# Side-chain swaps in a minibinder against an ABC transporter ATP-binding protein

The surface this binder covers is a mix of helices and loops, with exposed hydrophobic side chains lying among arginines and aspartates. It belongs to an ABC transporter ATP-binding protein from Actinomycetota, and the binder is a helical miniprotein of 94 residues. Nothing here is measured: all structures and effects on binding are computed.

Target sequence: MTPTPETRSPLTAAEGGDGRTGEPETARPAALVLDRASVAYGEVPVLEELHGTVYEGEAVALIGPNGAGKSTLIKALLGLVPVVRGRIEVLGAAPAQARRDVAYVPQADTLDPDFPVSVEQVVMMGRYRRIGWLRRPSAADRAEVAAALERVGLAGRARDRFGTLSGGQRQRVLLARAIAARPRLLLLDEPFNGVDAVSQHAILEAMNGLKAQGASVVVSTHDLAVAHLACDEVCLLNRHQFGFGPTEATLTPERLRATYGGHALELRGDRVIVTQT

Starting binder: GLAEDAYQTANFKVFFIVDQIDTPSARELKKEIKELAKELLSAIENGTPVDEDEVREKLRKIGDKFKEEVGNIPYVDKEAADQIIELIDRVLNQ

Predicted structure:
Amino acid sequence: MTPTPETRSPLTAAEGGDGRTGEPETARPAALVLDRASVAYGEVPVLEELHGTVYEGEAVALIGPNGAGKSTLIKALLGLVPVVRGRIEVLGAAPAQARRDVAYVPQADTLDPDFPVSVEQVVMMGRYRRIGWLRRPSAADRAEVAAALERVGLAGRARDRFGTLSGGQRQRVLLARAIAARPRLLLLDEPFNGVDAVSQHAILEAMNGLKAQGASVVVSTHDLAVAHLACDEVCLLNRHQFGFGPTEATLTPERLRATYGGHALELRGDRVIVTQT
Amino acid sequence: GLAEDAYQTANFKVFFIVDQIDTPSARELKKEIKELAKELLSAIENGTPVDEDEVREKLRKIGDKFKEEVGNIPYVDKEAADQIIELIDRVLNQ
Repeated sequence: MTPTPETRSPLTAAEGGDGRTGEPETARPAALVLDRASVAYGEVPVLEELHGTVYEGEAVALIGPNGAGKSTLIKALLGLVPVVRGRIEVLGAAPAQARRDVAYVPQADTLDPDFPVSVEQVVMMGRYRRIGWLRRPSAADRAEVAAALERVGLAGRARDRFGTLSGGQRQRVLLARAIAARPRLLLLDEPFNGVDAVSQHAILEAMNGLKAQGASVVVSTHDLAVAHLACDEVCLLNRHQFGFGPTEATLTPERLRATYGGHALELRGDRVIVTQT
Repeated sequence: GLAEDAYQTANFKVFFIVDQIDTPSARELKKEIKELAKELLSAIENGTPVDEDEVREKLRKIGDKFKEEVGNIPYVDKEAADQIIELIDRVLNQ
């Protein structure tokens, strides 16, 4: 029979979908609500029936294989890809209306390293999204840029050409750009891919600093260690949702096998078990 | 001056919006922006004068092509695009 009219049902960690149980003890506002959301490019479905909540000050990892739809979900949160069924709320509003308070850090390989721009100019882009594109930067804007560069450990490189930096340093500059925008929600698309250990640590420290200031973080990654080290929640995603909830309760071998389709091989007795590590 | 304003304000800002568009015309526009930016930055760093009429003409062409791409700009960036178009006009008329 039809269940009671509730906008959302809590789920246990042992069940699929949302791994959360009961109502949370805190009264913190939601930074992100997915209410049975489906996302498509025109008629081509990409993500189906996503549901879950991320509260303010929390970090969530989007975990799944390449092609799982992680970047598409991030773009939908930015209002760049339409929600064709269900609903997405970002910071209490539709994605397009929330965008001024949302910062996006793309994967570094999408930026043109030959463009003749300094590190501080790239970071200043975060200020234009806050103050508008017609205004010249103020002394306060320049101070925000300097502070953001300090937070990612690149204050001494402000005048360097962006293209001369290593991949990890470029990723830190893109994160500084996001920090300079003073976001309430930060979206990171594969920020650890191809970066050195020093840069990985700097990125994690900057994420923690933003969380301490009350910002929420969505980070896409295929690296389970990042989820365990830096994220309160995970969303297991491969076109469909295979789990959403507290990291330790949600990252089970069963859910991971379902999400990745058993890509790694293991022999057990006379059977071959395919798992992804 | 004009070289600095064209580089740091109008030309630079156009690039970051157009980078979101993946059409053949947007890719060609990005190349034109990059070439002008390299030329202007070289002149600024070396203290050499620029041909102001040539800079204005190149910036005007970039602005015209940017206006043609407005239909391809994501909905959420249209306000930024309108402001950048206005900024280009201000730089061209200084």

At the start, binder helix 1 lies across target Phe115, Met125 and Trp133, and helix 2 meets the target loop from Asp112 to Pro116. A binder loop reaches target Leu80 and Arg99, and helix 4 covers target Trp133 and Leu134. Each mutant is made from, and compared with, the parent, meaning the best design so far.

## Helices 1 and 2 around target Phe115

The first mutant is F15M + I17V + I33Y + A37I. Binder Phe15 in helix 1, and Ile33 and Ala37 in helix 2, all rest against target Phe115. Ala37 also meets target Pro116, while binder Ile17 grazes target Trp133. Predicted affinity is far lower, and the binder cannot be placed reliably. Reshaping three neighbors of one ring may spoil the fit, though no single swap can be blamed.

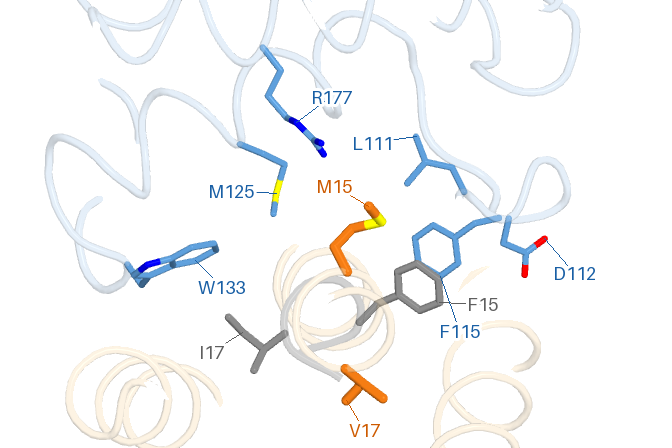
F15M and I17V laid onto the parent's pose, with old side chains gray, new ones orange, and target residues including Phe115, Met125 and Trp133 blue. Each close-up shows one of several predicted models, with close polar atoms joined by dashes; the description keeps to bonds found in a majority of the models.

V14A trims a helix 1 valine that has no stable contact with the target. Predicted affinity is higher, and this mutant becomes the parent. Ala14 has no stable contact in this model either, but binder Leu87 now meets target Leu134. The smaller side chain may let the helices settle differently.

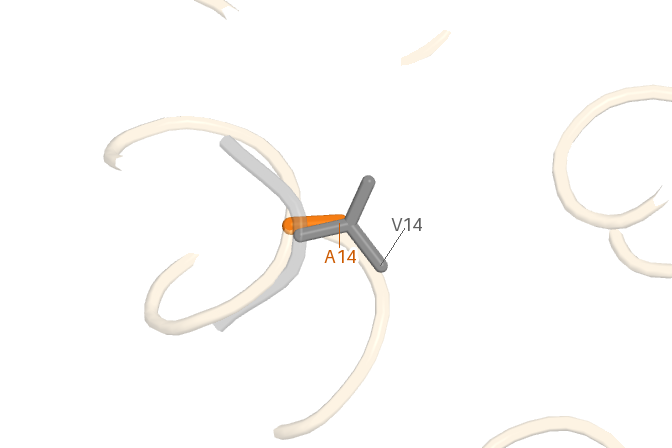
V14A, with no target residue near enough to draw.

## Helices 1 and 4 on either side of target Trp133

In V18M + Y75N + A80D, only the binder's Ala80, in helix 4, starts with a steady partner, target Trp133. Val18 in helix 1 and Tyr75 in the loop have none. The mutant has higher predicted affinity, so all three swaps are kept. Asp80 stays against Trp133 and adds a salt bridge to target Arg129, while binder Phe15 gains target Leu111. Met18 and Asn75 make no steady contacts here, so the charge pair is a plausible cause, although this mutant does not isolate it.

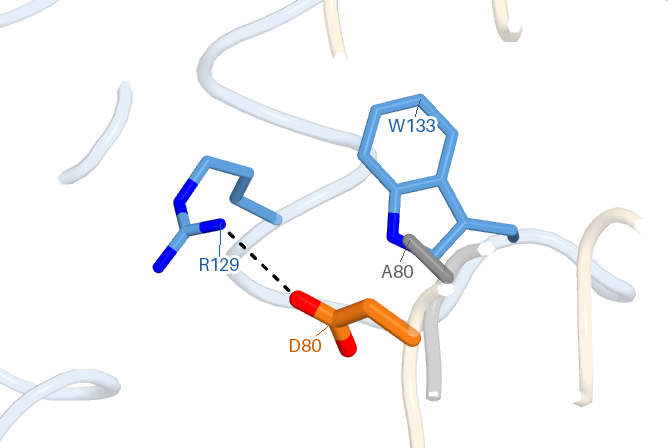
A80D beside target Arg129 and Trp133.

A10L enlarges a helix 1 alanine that makes no lasting target contact. Predicted affinity comes out lower, and alanine stays. The leucine finds no partner, while target Arg99 trades its contact with binder Val76 for a hydrogen bond to the backbone of binder Asn75. These contacts do not explain the loss.

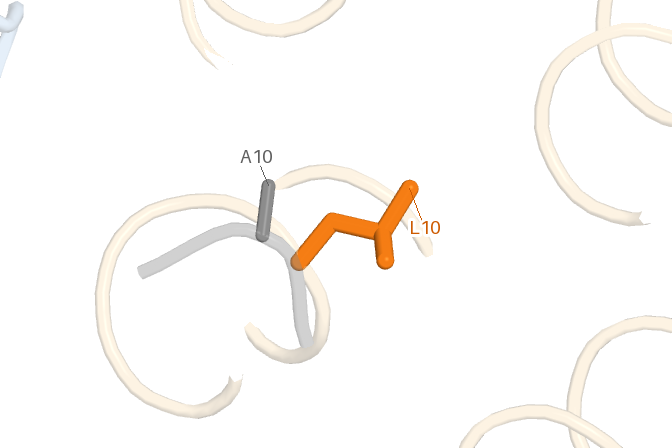
A10L, with no target residue within drawing range.

D80I replaces the binder aspartate that pairs with target Arg129 and lies against Trp133. The result is lower predicted affinity, so Asp80 is retained. Isoleucine still touches Trp133, but the salt bridge is gone, as is binder Val76's contact with target Arg99. This single swap suggests that hydrophobic contact cannot make up for the charge at position 80.

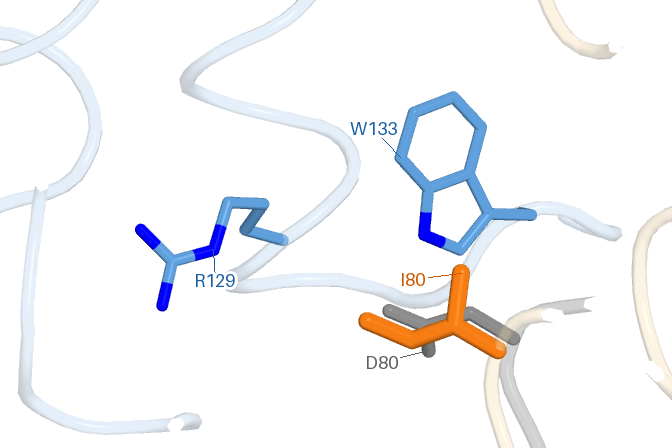
D80I beside target Arg129 and Trp133.

## Helices 1 and 2 around target Met125 and Pro116

T9V + N11V + F12M + K30I alters both helices. Binder Phe12 rests on target Met125, binder Asn11 brushes target Phe115, and binder Thr9 and Lys30 have no steady partners. Predicted affinity is far higher, and this mutant takes over as parent.

Val11 now sits against target Val117 and Met125, and Met12 reaches target Met125, Tyr128 and Trp133. Ile30 just grazes Phe115, Val9 stays uninvolved, and binder Gln20 and Asn75 gain target Leu80. A nonpolar valine and a flexible methionine probably suit this hydrophobic patch, but the gain belongs to the four swaps as a group.

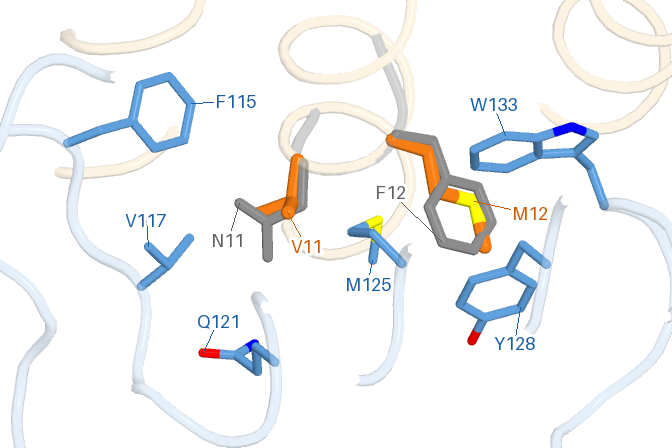
F12M and N11V among target Phe115, Val117, Gln121, Met125, Tyr128 and Trp133.

S42D puts a charge on helix 2, where the serine has no steady target contact. Predicted affinity is essentially unchanged, and the parent stands. Asp42 also lacks a partner, which may be why the swap matters little, despite a new hydrogen bond from the backbone of binder Val76 to target Arg99.

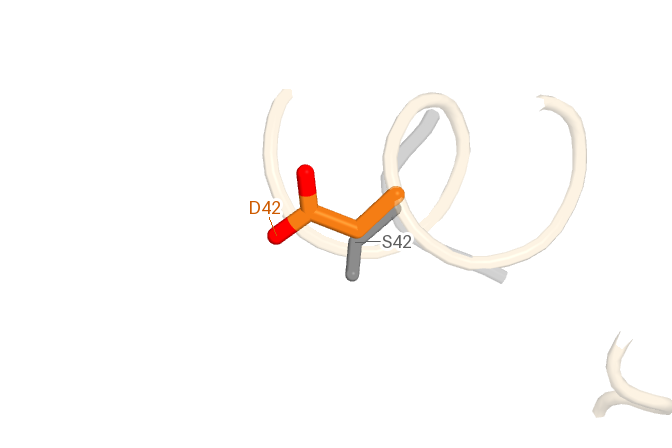
S42D, with no target residue close enough to show.

Consider D19W + A37V + L41I + N75Y. Binder Asp19 forms a salt bridge with target Arg177. Binder Ala37 and Leu41 touch target Pro116, with Ala37 also on Phe115. Binder Asn75 touches target Leu80 and hydrogen-bonds through its backbone to target Arg99. Together the swaps give lower predicted affinity and are dropped.

Trp19 spreads over target Leu111, Val122, Met125, Phe162, Leu174 and Arg177, but the salt bridge disappears and the binder moves. Val37 loses Phe115, Tyr75 loses Arg99, and binder Tyr7 loses its hydrogen bond to the Pro116 backbone. Broad new contact at one position apparently need not repay losses elsewhere.

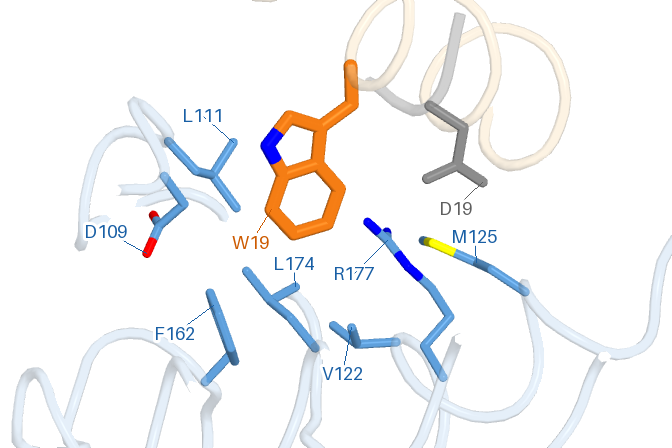
D19W, with the parent laid onto the new pose, near target Leu111, Val122, Met125, Phe162, Leu174 and Arg177.

## The binder loop and helix 4 near target Arg99 and Arg100

Q8S + P74E + V76I changes lightly engaged positions. Binder Gln8 skims target Gln121, Met125 and Tyr128. In the binder loop, Pro74 has no steady partner and Val76 grazes target Arg99. Predicted affinity is much lower, leaving the parent in place. None of the new side chains holds a contact, the binder shifts, and its Ile33 and Asn75 lose target Phe115 and Arg99 respectively. Removing proline might loosen the loop, but the contacts do not settle the cause.

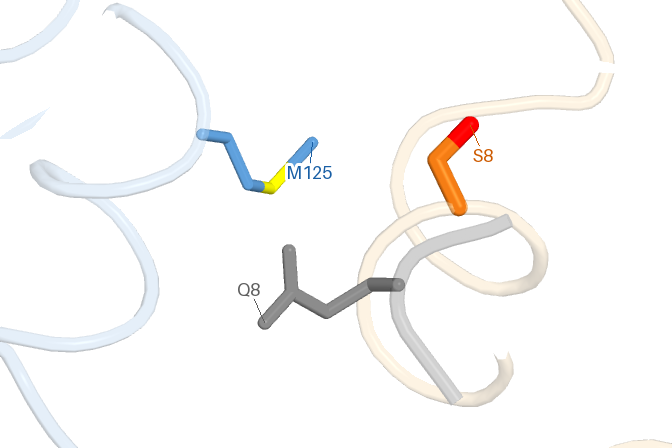
Q8S near target Met125, with the parent laid onto the new pose.

Q8D + N75I + V76I + D80E revisits binder Gln8 and Val76, with their glancing contacts, and Asn75, on target Leu80 and Arg99. In this parent, binder Asp80 bridges both target Arg100 and Arg129 and hydrogen-bonds to Trp133. With far lower predicted affinity, the mutant is set aside.

Glu80 keeps Arg129 and Trp133 but loses Arg100. Ile75 retains both partners, Ile76 stays marginal, and Asp8 has no steady contact. Binder Val11 and Met12 lose target Val117 and Trp133 respectively. The length of the acid at position 80 may matter, though the other swaps could be responsible.

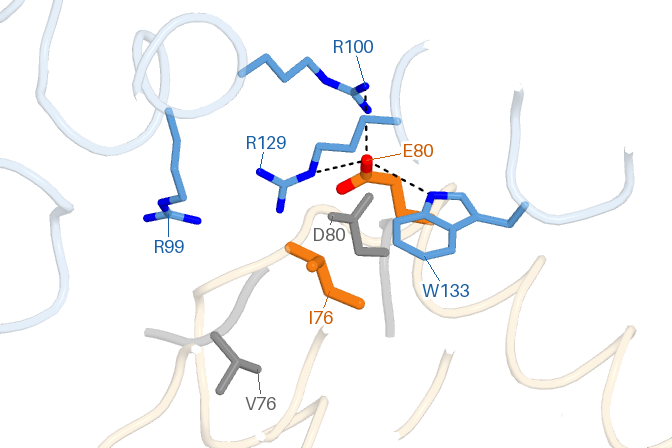
D80E and V76I with target Arg99, Arg100, Arg129 and Trp133.

Q83K replaces a helix 4 glutamine that lies against target Trp133 and Leu134 and hydrogen-bonds to the Trp133 backbone. Predicted affinity is lower, so glutamine remains. Lysine preserves the packing but loses the hydrogen bond and brings a positive charge near target Arg100. Both effects probably count against it.

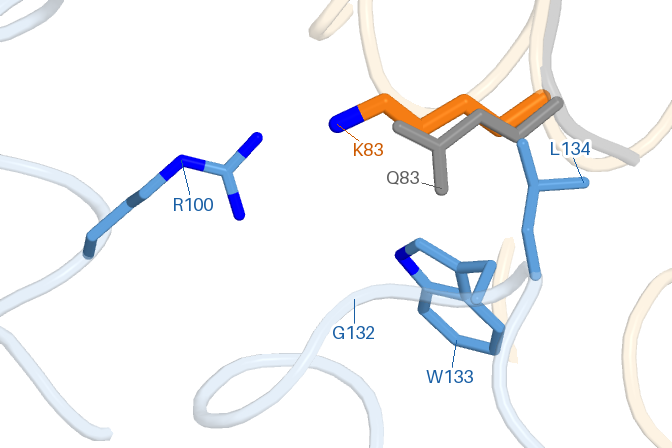
Q83K with target Arg100, Gly132, Trp133 and Leu134.

## Across the interface, from target Arg177 to Leu134

D19Y + A37M + I84W + R90V spans three helices. Binder Asp19 pairs with target Arg177, and binder Ala37 sits on target Phe115 and Pro116. In helix 4, Ile84 touches target Trp133 and Arg90 brushes target Leu134. Predicted affinity falls far below that of the parent, which is kept. No dependable binding arrangement emerges, so new contacts cannot be read. Crowding from three larger side chains is one possible cause.

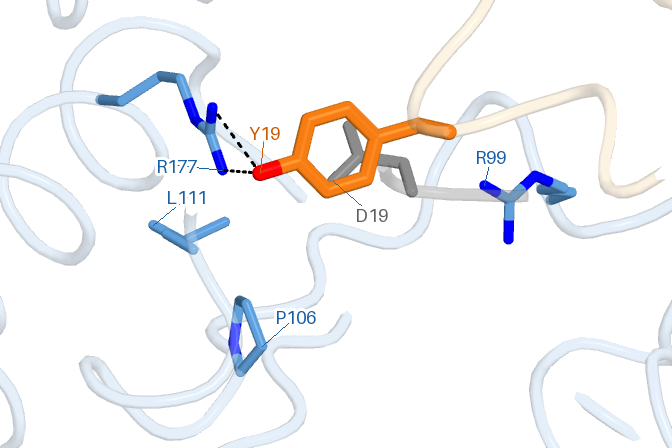
D19Y with target Arg99, Pro106, Leu111 and Arg177.

In K38R + V76A + Q83L, binder Lys38 starts out paired with target Asp114 and resting on Pro116. Binder Val76 grazes target Arg99, and binder Gln83 holds target Trp133 and Leu134. This combination has much lower predicted affinity and is not kept. Arg38 maintains the salt bridge but leaves Pro116, Ala76 meets target Gly79, and Leu83 loses both Leu134 and the hydrogen bond to Trp133. The binder shifts and its Tyr7 loses target Gln121, suggesting a disturbance well beyond the swapped sites.

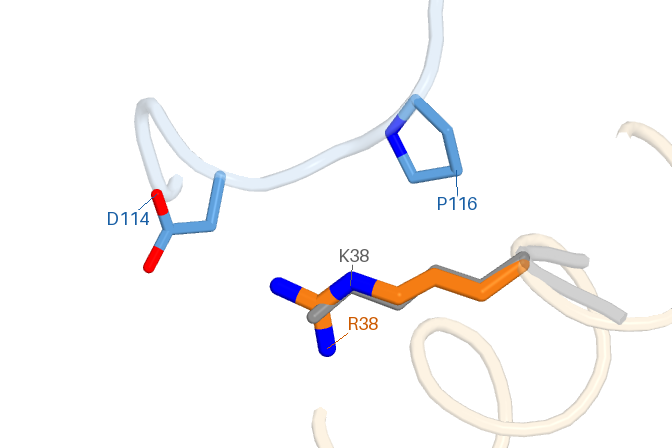
K38R beside target Asp114 and Pro116.

M12R + N75I + D80L + E86W changes binder Met12, on target Met125, Tyr128 and Trp133, and binder Asn75, on target Leu80 and Arg99. In helix 4, Asp80 engages target Arg100, Arg129 and Trp133, and Glu86 touches target Leu134. Predicted affinity is far lower, and the parent is unchanged.

Arg12 keeps the methionine's partners and even adds hydrogen bonds to Tyr128 and the Trp133 backbone. Trp86 stays on Leu134, but Ile75 loses its contacts and Leu80 keeps only packing against Trp133. The missing salt bridges and the cost of placing a charge in a hydrophobic patch may outweigh the new bonds.

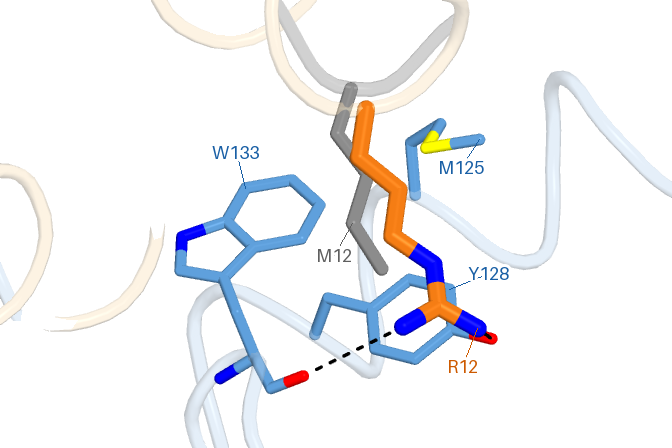
M12R with target Met125, Tyr128 and Trp133.

F15I + D19T + E45M + I84V alters packing and charge together. Binder Phe15 lies on target Leu111, Val122 and Met125, and binder Ile84 on target Trp133. Binder Asp19 and Glu45 pair with target Arg177 and Arg161 respectively. Much lower predicted affinity follows, and the swaps are discarded. The modelled placement is too uncertain to interpret, but removing two acids while shrinking two hydrophobic side chains plausibly costs several anchors at once.

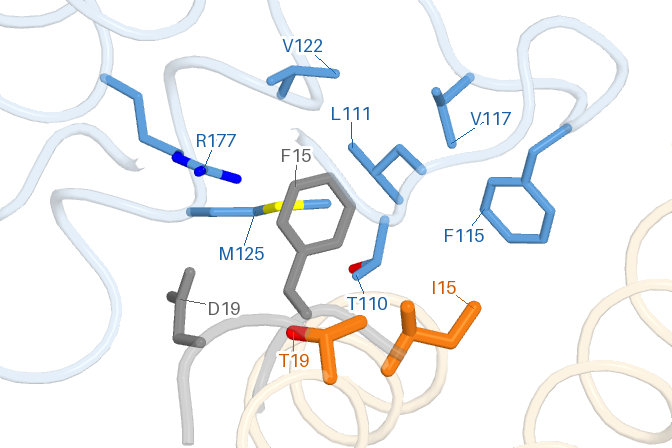
F15I and D19T with target residues including Leu111, Phe115, Val122, Met125 and Arg177.

## The whole interface

The best design carries T9V + N11V + F12M + V14A + V18M + K30I + Y75N + A80D. Its predicted affinity is far higher than that of the starting binder, and its interface is modelled with confidence.

Final binder: GLAEDAYQVAVMKAFFIMDQIDTPSARELIKEIKELAKELLSAIENGTPVDEDEVREKLRKIGDKFKEEVGNIPNVDKEDADQIIELIDRVLNQ

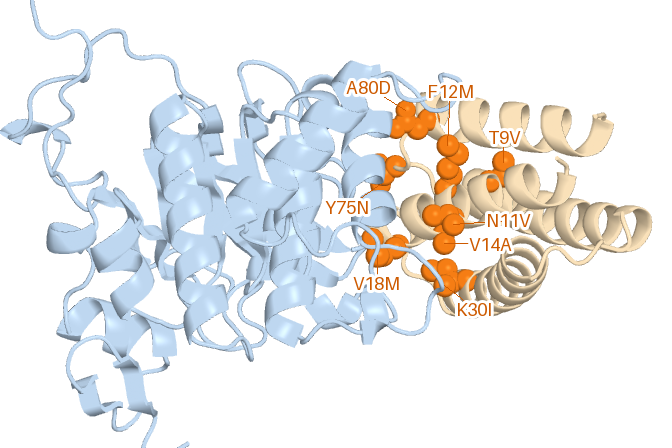
The final complex, with the target pale blue, the binder pale orange and side chains that differ from the start as orange spheres.

The predictions favor a hydrophobic face on binder helix 1, with Val11, Met12 and Phe15 gathered around target Met125. They prefer alanine to valine at position 14, which meets target Phe115 in the final model. Binder Ile33, Ala37 and Leu41 cover target Phe115 and Pro116, while Ile84 and Leu87 in helix 4 cover target Trp133 and Leu134.

Around this core, the predictions favor matched polar groups. Single swaps support aspartate at binder position 80, facing target Arg100 and Arg129, and a neutral, hydrogen-bonding glutamine at 83. The final model also pairs binder Asp19 and Glu45 with target arginines, and binder Lys34 and Lys38 with target aspartates, although no mutant isolates these pairs.

The predictions disfavor leucine at binder position 10, isoleucine at 80 and lysine at 83. They also go against combinations that enlarge Ala37, replace Phe15 or remove Asp19, even when a new side chain touches more of the target.